Client: The target is a type II toxin-antitoxin system RelE/ParE family toxin from Bacteroidota, possibly one domain of a longer protein. The binder is an antibody Fv, and residues are numbered straight along each chain.
Target sequence: MVEIRWLKEALDDMKDIHGYIARDSKSYARRQVVQLTDKVQILKTRILIGKIVEEVSREDIREIVHGHYRIIYRIVNDKRVDVLFVHHGARDIHRRLKDV
Starting antibody, heavy and light: VH: QVQLKESGPGLVAPSQSLSITCTVSGFSLTDYDDHWVRQPPGKGLEWLGVIDYEGDTAYNSALMSRLSINRDNSKSQVFLKLNSLQTDDTAIYYCARAAKELKYSLDYWGQGTLVTVSA VL: DIQMTQSPASLSASVGETVTITCRASENIGMPLAWYQHKQGKSPQLLVYNMMFLDEGVPSRFSGSGSGTQFSLKINSLQPEDFGSYYCQHSENGIFTFGGGTKLEIK

Backbone model:
């Protein structure tokens, strides 16, 4: 099975998503972060399921969409993916993609 | 309010079967997975199995030949059956739930019921 | 099957100390890791879900962290009510696996 590594920025994003939603509903915040986690777990068996991130146009930089969130990951090799960040689709992603 | 309560036989002889009922309230079994966990005296928690919100089951591989889980959604009850009891099946037995959308953890647990397997 | 190894198996500490309990998976498990507190005579209680998120009502002195195969539960400024046993738990394909537990005792 493929190793999934959550990079620090992606973990911070997940904390930020939870913290923002939890101001209004802790139950919904929990649901959202569990659902995002579940989407990423698909990569253990299907690393090509995400589509290429159009802004970068590299085969190794892909995304899975869940609700308003774009989960950006890098295919490091056939045994490892790195989750780079979890981005809210209404926000400008350009600056985050410069260093990938 | 969410509650789960286990009801079991207390004392059972070896080679017989154990039956425990988990009665739930405050939620529907069609929205949650129901898990079974036991703790033998002086030992840690041991997962036994699950009946998911769709009614499908999965079991601890070490126990699956002796274990079955069934439910009755109209009575809000889940049933654990463990056959061919041995003295090392003595434990506190718990039922616990996971939401279908929160499936990685057990947010509510019953009180547990002690079952002693002794001649 | 994935095995979860907790360390230490037991730990003595005083009120006000900070302790760390670790859980190691035999394979990479990603984020689906939970921590439970289990006090004698009571039911287990969820503390942390998905590695790092506190369940409702859990004091902020608890925190979870980890990466890949190595996970930690940290308890800052121990309180008398924190003594008891702690378990990590992984979930994969509907199958749950608990760690062996860590017993936290008053020094």
């Amino acid at each position: 099975m493929v190793e999934i590594r959550w990079l620090k920025e992606a973990l911070d994003d997940m904390k930020d998503i939870h913290g923002y939603i939890a101001r209004d509903s802790k139950s919904y915040a929990r649901r959202q972060v569990v659902q995002l986690t579940d989407k990423v777990q698909i990569l253990k068996t299907r690393i090509l399921i995400g589509k290429i991130v159009e802004e970068v146009s590299r085969e190794d930089i892909r995304e899975i969409v869940h609700g308003h969130y774009r989960i950006i990951y890098r295919i490091v090799n056939d045994k490892r993916v790195d989750v780079l960040f979890v981005h809210h689709g209404a926000r400008d992603i350009h600056r985050r993609l410069k260093d990938v | 309010q969410v509650q789960l309560k286990e009801s079991g036989p207390g004392l059972v002889a070896p080679s017989q079967s154990l039956s425990i009922t988990c009665t739930v309230s405050g939620f529907s079994l069609t929205d949650y997975d129901d898990h079974w966990v036991r703790q033998p005296p002086g030992k840690g928690l041991e997962w036994l199995g699950v009946i998911d919100y769709e009614g499908d089951t999965a079991y601890n591989s070490a126990l699956m030949s002796r274990l079955s889980i069934n439910r009755d959604n109209s009575k809000s009850q889940v049933f654990l059956k463990l056959n061919s009891l041995q003295t090392d099946d003595t434990a506190i037995y718990y039922c616990a739930r996971a939401a279908k959308e929160l499936k990685y953890s057990l947010d509510y647990w019953g009180q547990g019921t002690l079952v002693t397997v002794s001649a | 099957d994935i095995q979860m190894t907790q360390s230490p198996a037991s730990l003595s500490a005083s009120v006000g100390e900070t302790v760390t309990i670790t859980c190691r998976a035999s394979e990479n498990i990603g984020m689906p890791l939970a921590w439970y507190q289990h006090k004698q005579g009571k039911s287990p209680q969820l503390l942390v879900y998905n590695m790092m998120f506190l369940d409702e009502g859990v004091p902020s002195r608890f925190s979870g962290s980890g990466s890949g195969t190595q996970f930690s539960l940290k308890i800052n400024s121990l309180q008398p009510e924190d003594f008891g046993s702690y378990y990590c738990q992984h979930s994969e394909n509907g199958i749950f696996t608990f760690g062996g537990g860590t017993k936290l005792e008053i020094k």
How does it sit?

Consultant: Structures and binding verdicts alike are computed; nothing here is measured. In the model, heavy CDR3 lies along the target's Arg30, Arg31, Val34 and Asp38. The light chain covers a greasier area around the target's Trp6, Leu11, Met14 and Val33, with Phe53 packed in the middle. At the edges, light Asp55 pairs with the target's Arg30 and light Glu92 with its Lys44. This is the first parent.

Client: Take two heavy swaps, Lys103 to Arg and Tyr104 to Asp. Lys103 forms a salt bridge with the target's Asp38; Tyr104 hydrogen-bonds to Asp38 and packs on Val34. Is the double mutant a stronger binder?

Consultant: No, it's predicted to be weaker, so the parent stays. Arg103 finds no steady contact, and Asp104 sits near the target's Asp38. Two negative charges side by side probably hurt, though the swaps aren't separated.

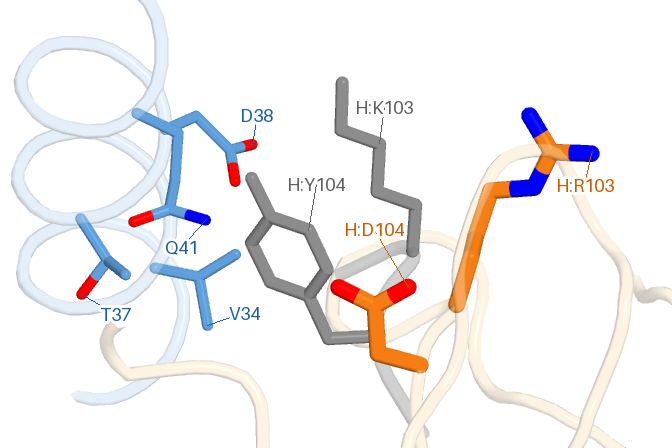
Heavy Tyr104 to Asp and Lys103 to Arg, old side chains gray and new ones orange, near the target's Val34, Thr37, Asp38 and Gln41 in blue. Here and below, any dashes link polar atoms that lie close in one sampled model; the discussion ignores those that don't recur across predictions.

Client: Say we engineer heavy Leu102 to Phe, heavy Lys103 to Glu and light Met52 to Gln into the parent. Leu102 packs on the target's Arg30 and Val34, Lys103 pairs with Asp38, and Met52 lies on Leu11 and Lys15. Gain, loss, or no real change in binding?

Consultant: A predicted loss; the parent is unchanged. Phe102 shifts to the target's Asp38, Glu103 pairs with Arg30 instead, and Gln52 keeps its packing and adds a hydrogen bond to Leu11's backbone. The lost Lys103 pairing with Asp38 may matter, but the trio can't be untangled.

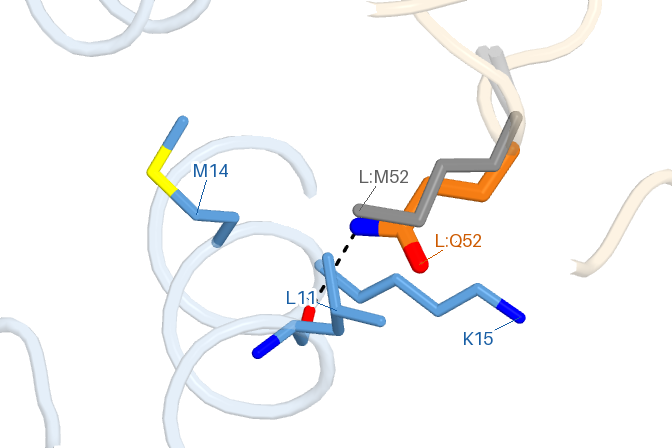
Light Met52 to Gln beside the target's Leu11, Met14 and Lys15.

Client: Now light Met51 to Phe with light Glu92 to Tyr. Met51 packs on the target's Leu11, and Glu92 forms a salt bridge with Lys44. Is the pair likely to make the binder stickier?

Consultant: No, likely much less sticky, so the parent holds. Phe51 still packs on Leu11, but Tyr92 moves onto the target's Met1. A neutral side chain can't replace the charge pairing with Lys44, which is a likely part of the cost. Some contacts from heavy Tyr104, light Asn28 and light Pro32 vanish too.

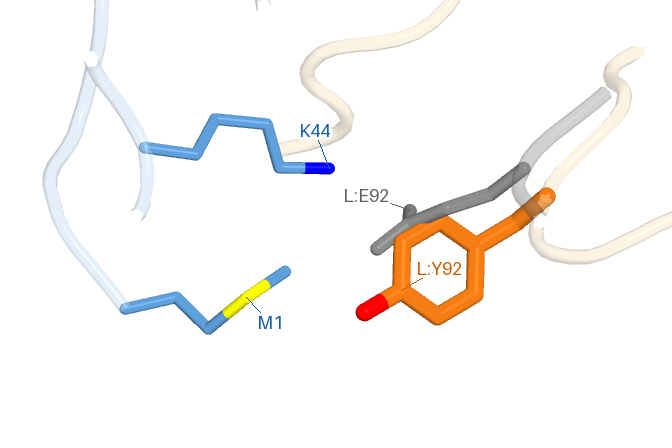
Light Glu92 to Tyr, with the target's Met1 and Lys44.

Client: Heavy Tyr104 to Pro, alone. The tyrosine packs on the target's Val34 and hydrogen-bonds to Asp38. Does this mutant lose affinity?

Consultant: Yes, affinity is predicted to drop, and the parent stays. Pro104 only grazes Val34. It is smaller and has no hydroxyl, so it probably can't do either of tyrosine's jobs. Light Pro32's packing on Thr37 and light Glu92's salt bridge with Lys44 also go.

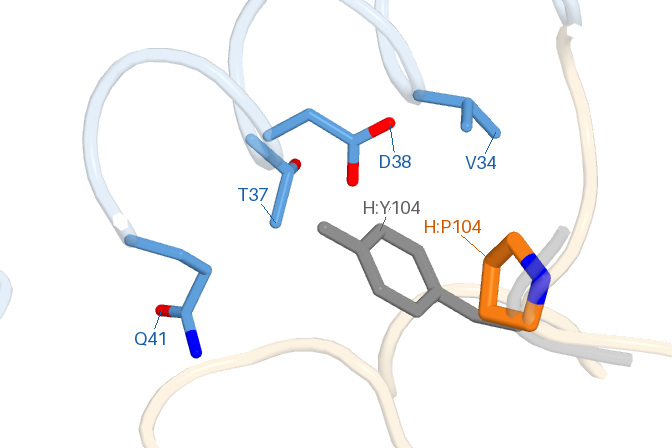
Heavy Tyr104 to Pro, with the target's Val34, Thr37, Asp38 and Gln41.

Client: Tell me if two heavy swaps, Glu101 to Asp and Leu102 to Asp, compromise binding. Glu101 packs on the target's Arg31, and Leu102 on Arg30 and Val34.

Consultant: They don't; the prediction is stronger binding, and this mutant becomes the new parent. Asp101 touches Arg31 and Val34 only lightly, while Asp102 forms a salt bridge with Arg30 and still packs on Val34. Acid facing arginine is the likely benefit, though the two swaps come together. Light Met31 also gains packing on Leu11.

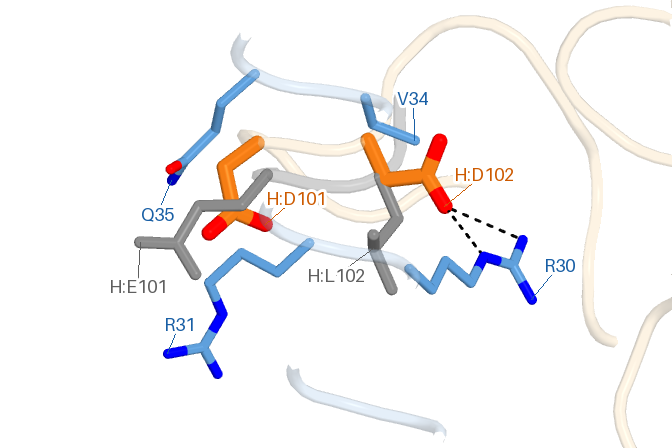
Heavy Glu101 to Asp and Leu102 to Asp, with the target's Arg30, Arg31, Val34 and Gln35.

Client: On that parent, light Pro32 to Ile. The proline packs on the target's Thr37 and Gln41. Is the mutant a stronger binder?

Consultant: Yes, predicted stronger, and it becomes the parent. Ile32 packs on the same two residues, so the contacts don't explain the gain. Isoleucine's larger greasy side chain may simply fill the spot better.

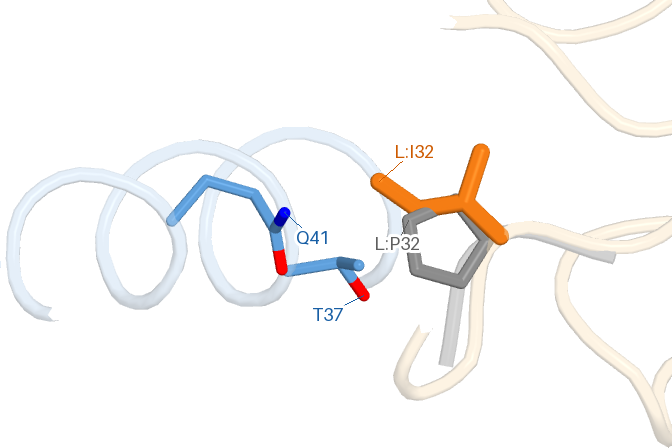
Light Pro32 to Ile, with the target's Thr37 and Gln41.

Client: Say we engineer light Tyr49 to Phe. The tyrosine hydrogen-bonds to the target's His18 and packs on Arg30 and Val34. Gain, loss, or no real change?

Consultant: No real change is predicted, so the parent stays. Phe49 gives up the hydrogen bond but keeps the packing on Arg30 and Val34. The aromatic ring probably matters more here than the hydroxyl.

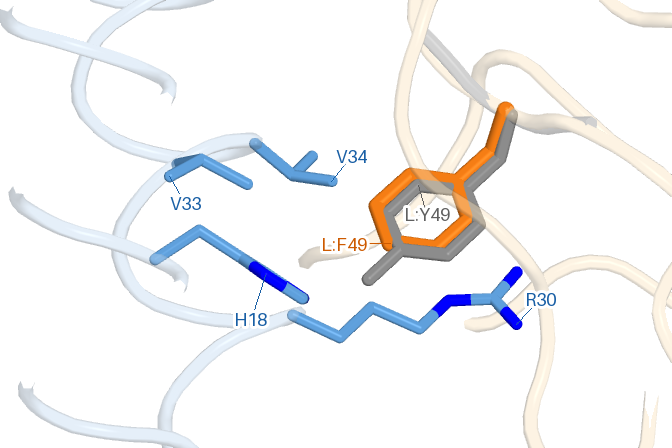
Light Tyr49 to Phe, with the target's His18, Arg30, Val33 and Val34.

Client: Three swaps next: heavy Ser105 to Thr, light Asn28 to Asp and light Gly30 to Glu. Ser105 hydrogen-bonds to the target's Arg30, Asn28 packs on Glu3, and Gly30 just brushes Ile4 and Trp6. Is the triple mutant likely to be stickier?

Consultant: No, likely less sticky; the parent stays. Thr105 keeps its hydrogen bond, and Glu30 gains packing, a hydrogen bond to Gln41 and a salt bridge with Lys44. Asp28, however, faces the target's Glu3, and that repulsion is a plausible culprit, though not an isolated one.

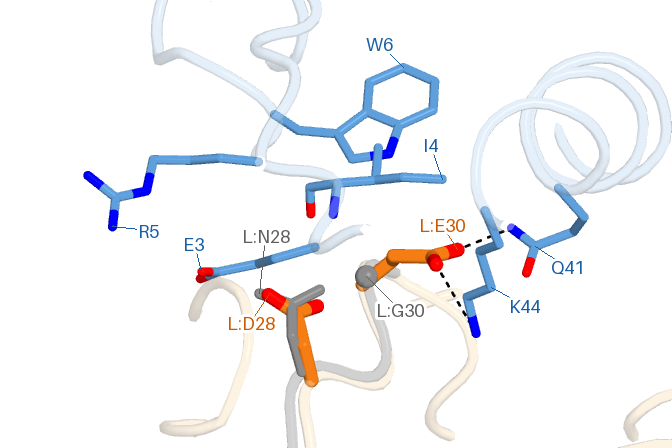
Light Asn28 to Asp and Gly30 to Glu, with the target's Glu3, Ile4, Arg5, Trp6, Gln41 and Lys44.

Client: Light Phe53 to Leu, alone. Phe53 packs on the target's Met14, Lys15, His18 and Val33. Does the mutant lose affinity?

Consultant: Yes, by a wide margin in the prediction, so the parent stays. Leu53 reaches only His18 and Val33. Light Asn50 now packs on Val33 and light Met52 on Met14, but neither makes up for it. Leucine is probably too small, and lacks the ring, to cover this patch.

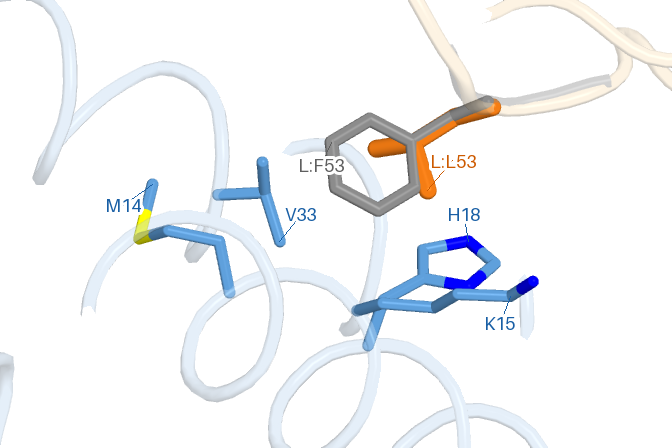
Light Phe53 to Leu, with the target's Met14, Lys15, His18 and Val33.

Client: Tell me if heavy Ser105 to Phe compromises binding. The serine hydrogen-bonds to the target's Arg30.

Consultant: Yes, predicted binding is compromised, and the parent stays. Phe105 packs on Arg30 and Val34, and heavy Asp107 picks up a salt bridge with Arg30. Even so, the result is worse, perhaps because the bulky ring replaces a small polar group.

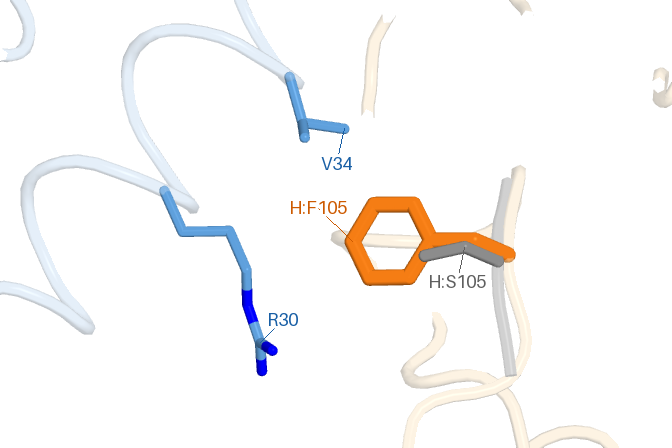
Heavy Ser105 to Phe, with the target's Arg30 and Val34.

Client: Heavy Ser105 to Gly, with light Met52 to Ile. Ser105 has that same hydrogen bond, and Met52 packs on the target's Leu11 and Lys15. Is this mutant a stronger binder?

Consultant: No, it's predicted weaker; the parent stays. Gly105 hardly meets Arg30, having no side chain to bond with, which may be part of the loss. Ile52 keeps both of its contacts, while light Met31 loses its packing on Met14. The shares can't be divided.

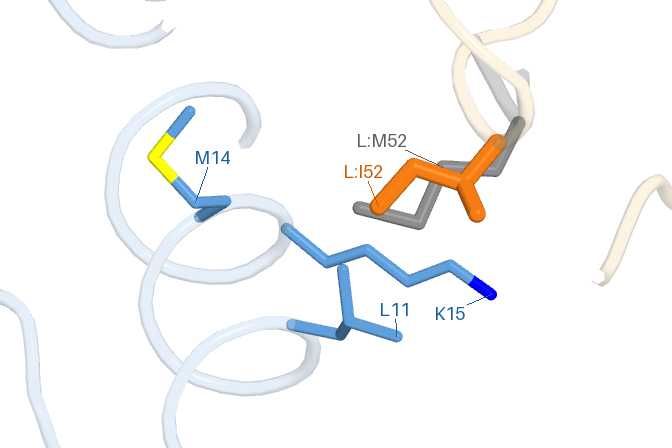
Light Met52 to Ile, with the target's Leu11, Met14 and Lys15.

Client: Say we engineer heavy Tyr104 to Phe, light Ile32 to Val and light Phe53 to Arg. Tyr104 packs on the target's Val34 and Asp38 and hydrogen-bonds to Asp38; Ile32 packs on Thr37 and Gln41; Phe53 covers Met14, Lys15, His18 and Val33. Gain, loss, or no real change?

Consultant: A large predicted loss, so the parent stays. The model can't place this mutant reliably, so there are no new contacts to read. A positive arginine near the target's Lys15, in place of a greasy ring, is a reasonable suspect, but three swaps are mixed.

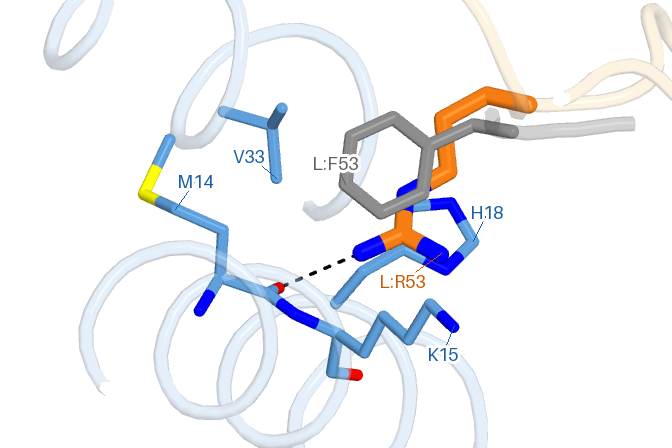
Light Phe53 to Arg, with the target's Met14, Lys15, His18 and Val33.

Client: Heavy Tyr104 to Gly and light Phe53 to Val, both replacing the aromatic contacts just described. Is this mutant likely to be stickier?

Consultant: No, likely far less sticky; the parent stays. Again the modelled placement is too uncertain to give contacts. Both swaps remove a large aromatic side chain, which probably leaves the surface poorly covered, but their effects aren't separated.

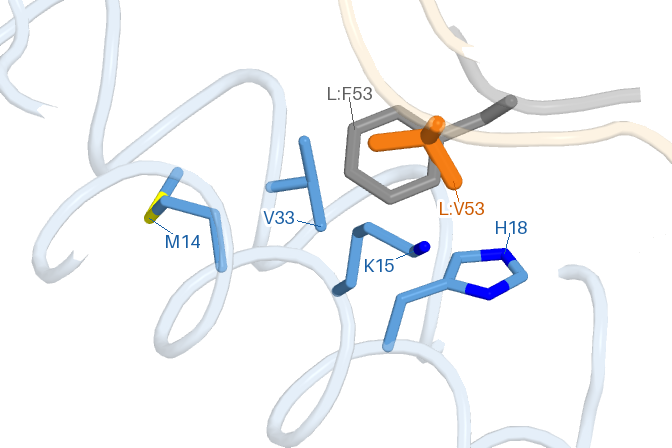
Light Phe53 to Val, with the target's Met14, Lys15, His18 and Val33.

Client: Heavy Ala98 to Pro, heavy Lys100 to Gln and light Met31 to Leu. The two heavy residues have no steady target contact; Met31 packs on the target's Trp6, Leu11 and Met14. Does this mutant lose affinity?

Consultant: No, it's predicted to gain affinity, and it becomes the parent. Pro98 and Gln100 still touch nothing steadily, and Leu31 keeps Trp6 and Leu11 but drops Met14. Heavy Asp107 gains a salt bridge with Arg30, while heavy Ser105 loses its hydrogen bond there and light Met52 leaves Leu11. The contacts don't settle which swap helps.

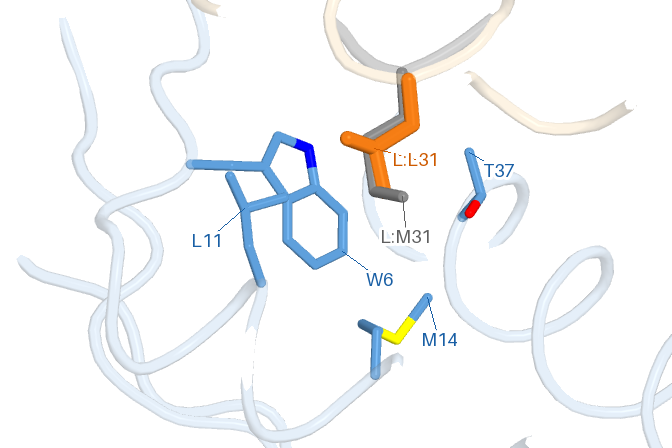
Light Met31 to Leu, with the target's Trp6, Leu11, Met14 and Thr37.

Client: Tell me if heavy Tyr104 to Asp, light Leu31 to Asp and light Glu92 to Gly compromise binding. Tyr104 has its contacts with the target's Val34 and Asp38, Leu31 packs on Trp6 and Leu11, and Glu92 pairs with Lys44.

Consultant: Yes, predicted binding is badly compromised, and the parent stays. No dependable placement emerges, so no contacts can be compared. Putting a charge on the greasy Trp6 and Leu11 surface probably hurts, as may losing the acid opposite Lys44, but nothing isolates either.

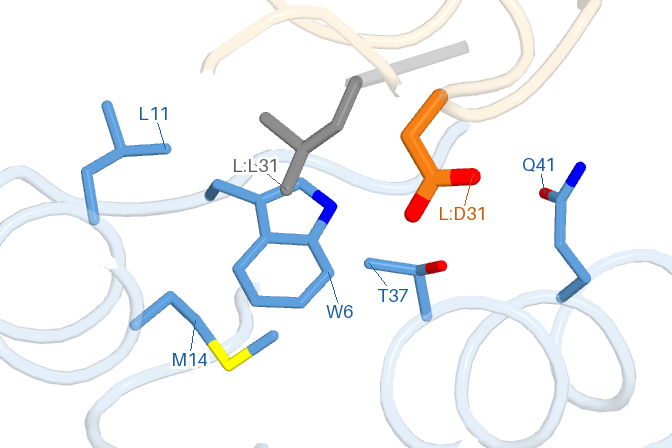
Light Leu31 to Asp, with the target's Trp6, Leu11, Met14, Thr37 and Gln41.

Client: Which design stands at the end?

Consultant: The parent carrying heavy Pro98, Gln100, Asp101 and Asp102, and light Leu31 and Ile32. It is predicted to bind far better than the starting antibody, with heavy Asp101 now modelled in a salt bridge with the target's Arg31.
Final antibody, heavy and light: VH: QVQLKESGPGLVAPSQSLSITCTVSGFSLTDYDDHWVRQPPGKGLEWLGVIDYEGDTAYNSALMSRLSINRDNSKSQVFLKLNSLQTDDTAIYYCARPAQDDKYSLDYWGQGTLVTVSA VL: DIQMTQSPASLSASVGETVTITCRASENIGLILAWYQHKQGKSPQLLVYNMMFLDEGVPSRFSGSGSGTQFSLKINSLQPEDFGSYYCQHSENGIFTFGGGTKLEIK

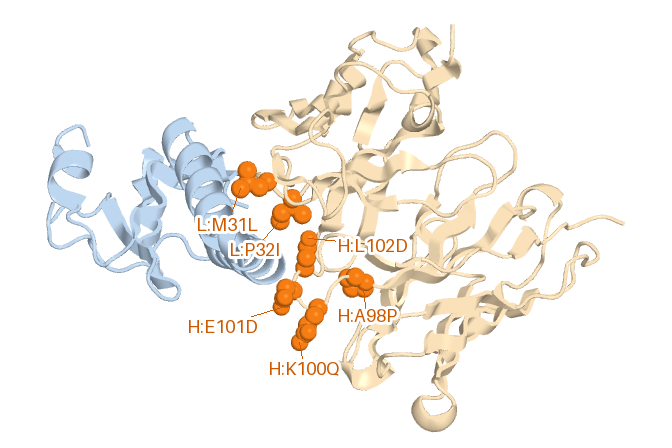
The whole final complex, target pale blue and binder pale orange, with side chains that differ from the start as orange spheres.

Client: So what does this target want from a binder?

Consultant: The predictions favor a large aromatic at light 53, over the target's Met14, Lys15, His18 and Val33. Leucine alone costs a great deal there, and the mutants with valine or arginine also fall far. Light 49 wants an aromatic too, with tyrosine and phenylalanine about equal. Light 31 and 32 suit greasy side chains: isoleucine at 32 helps by itself, while leucine at 31 is only known to help in company.

Heavy 104 favors tyrosine, which serves both Val34 and Asp38; proline alone is worse, and every mixed mutant that changes it is too. Heavy 105 favors serine over phenylalanine, with threonine and glycine tested only in mixtures.

Charge should be matched. Acids suit the target's Arg30, Arg31 and Lys44, as with heavy Asp101 and Asp102 and light Glu92. Keeping heavy Lys103 opposite Asp38 looks sensible, though it is never tested alone. Avoid acids beside the target's Asp38 or Glu3, and avoid charge on its greasy Trp6 and Leu11 surface; those warnings rest on combined swaps, so hold them more loosely.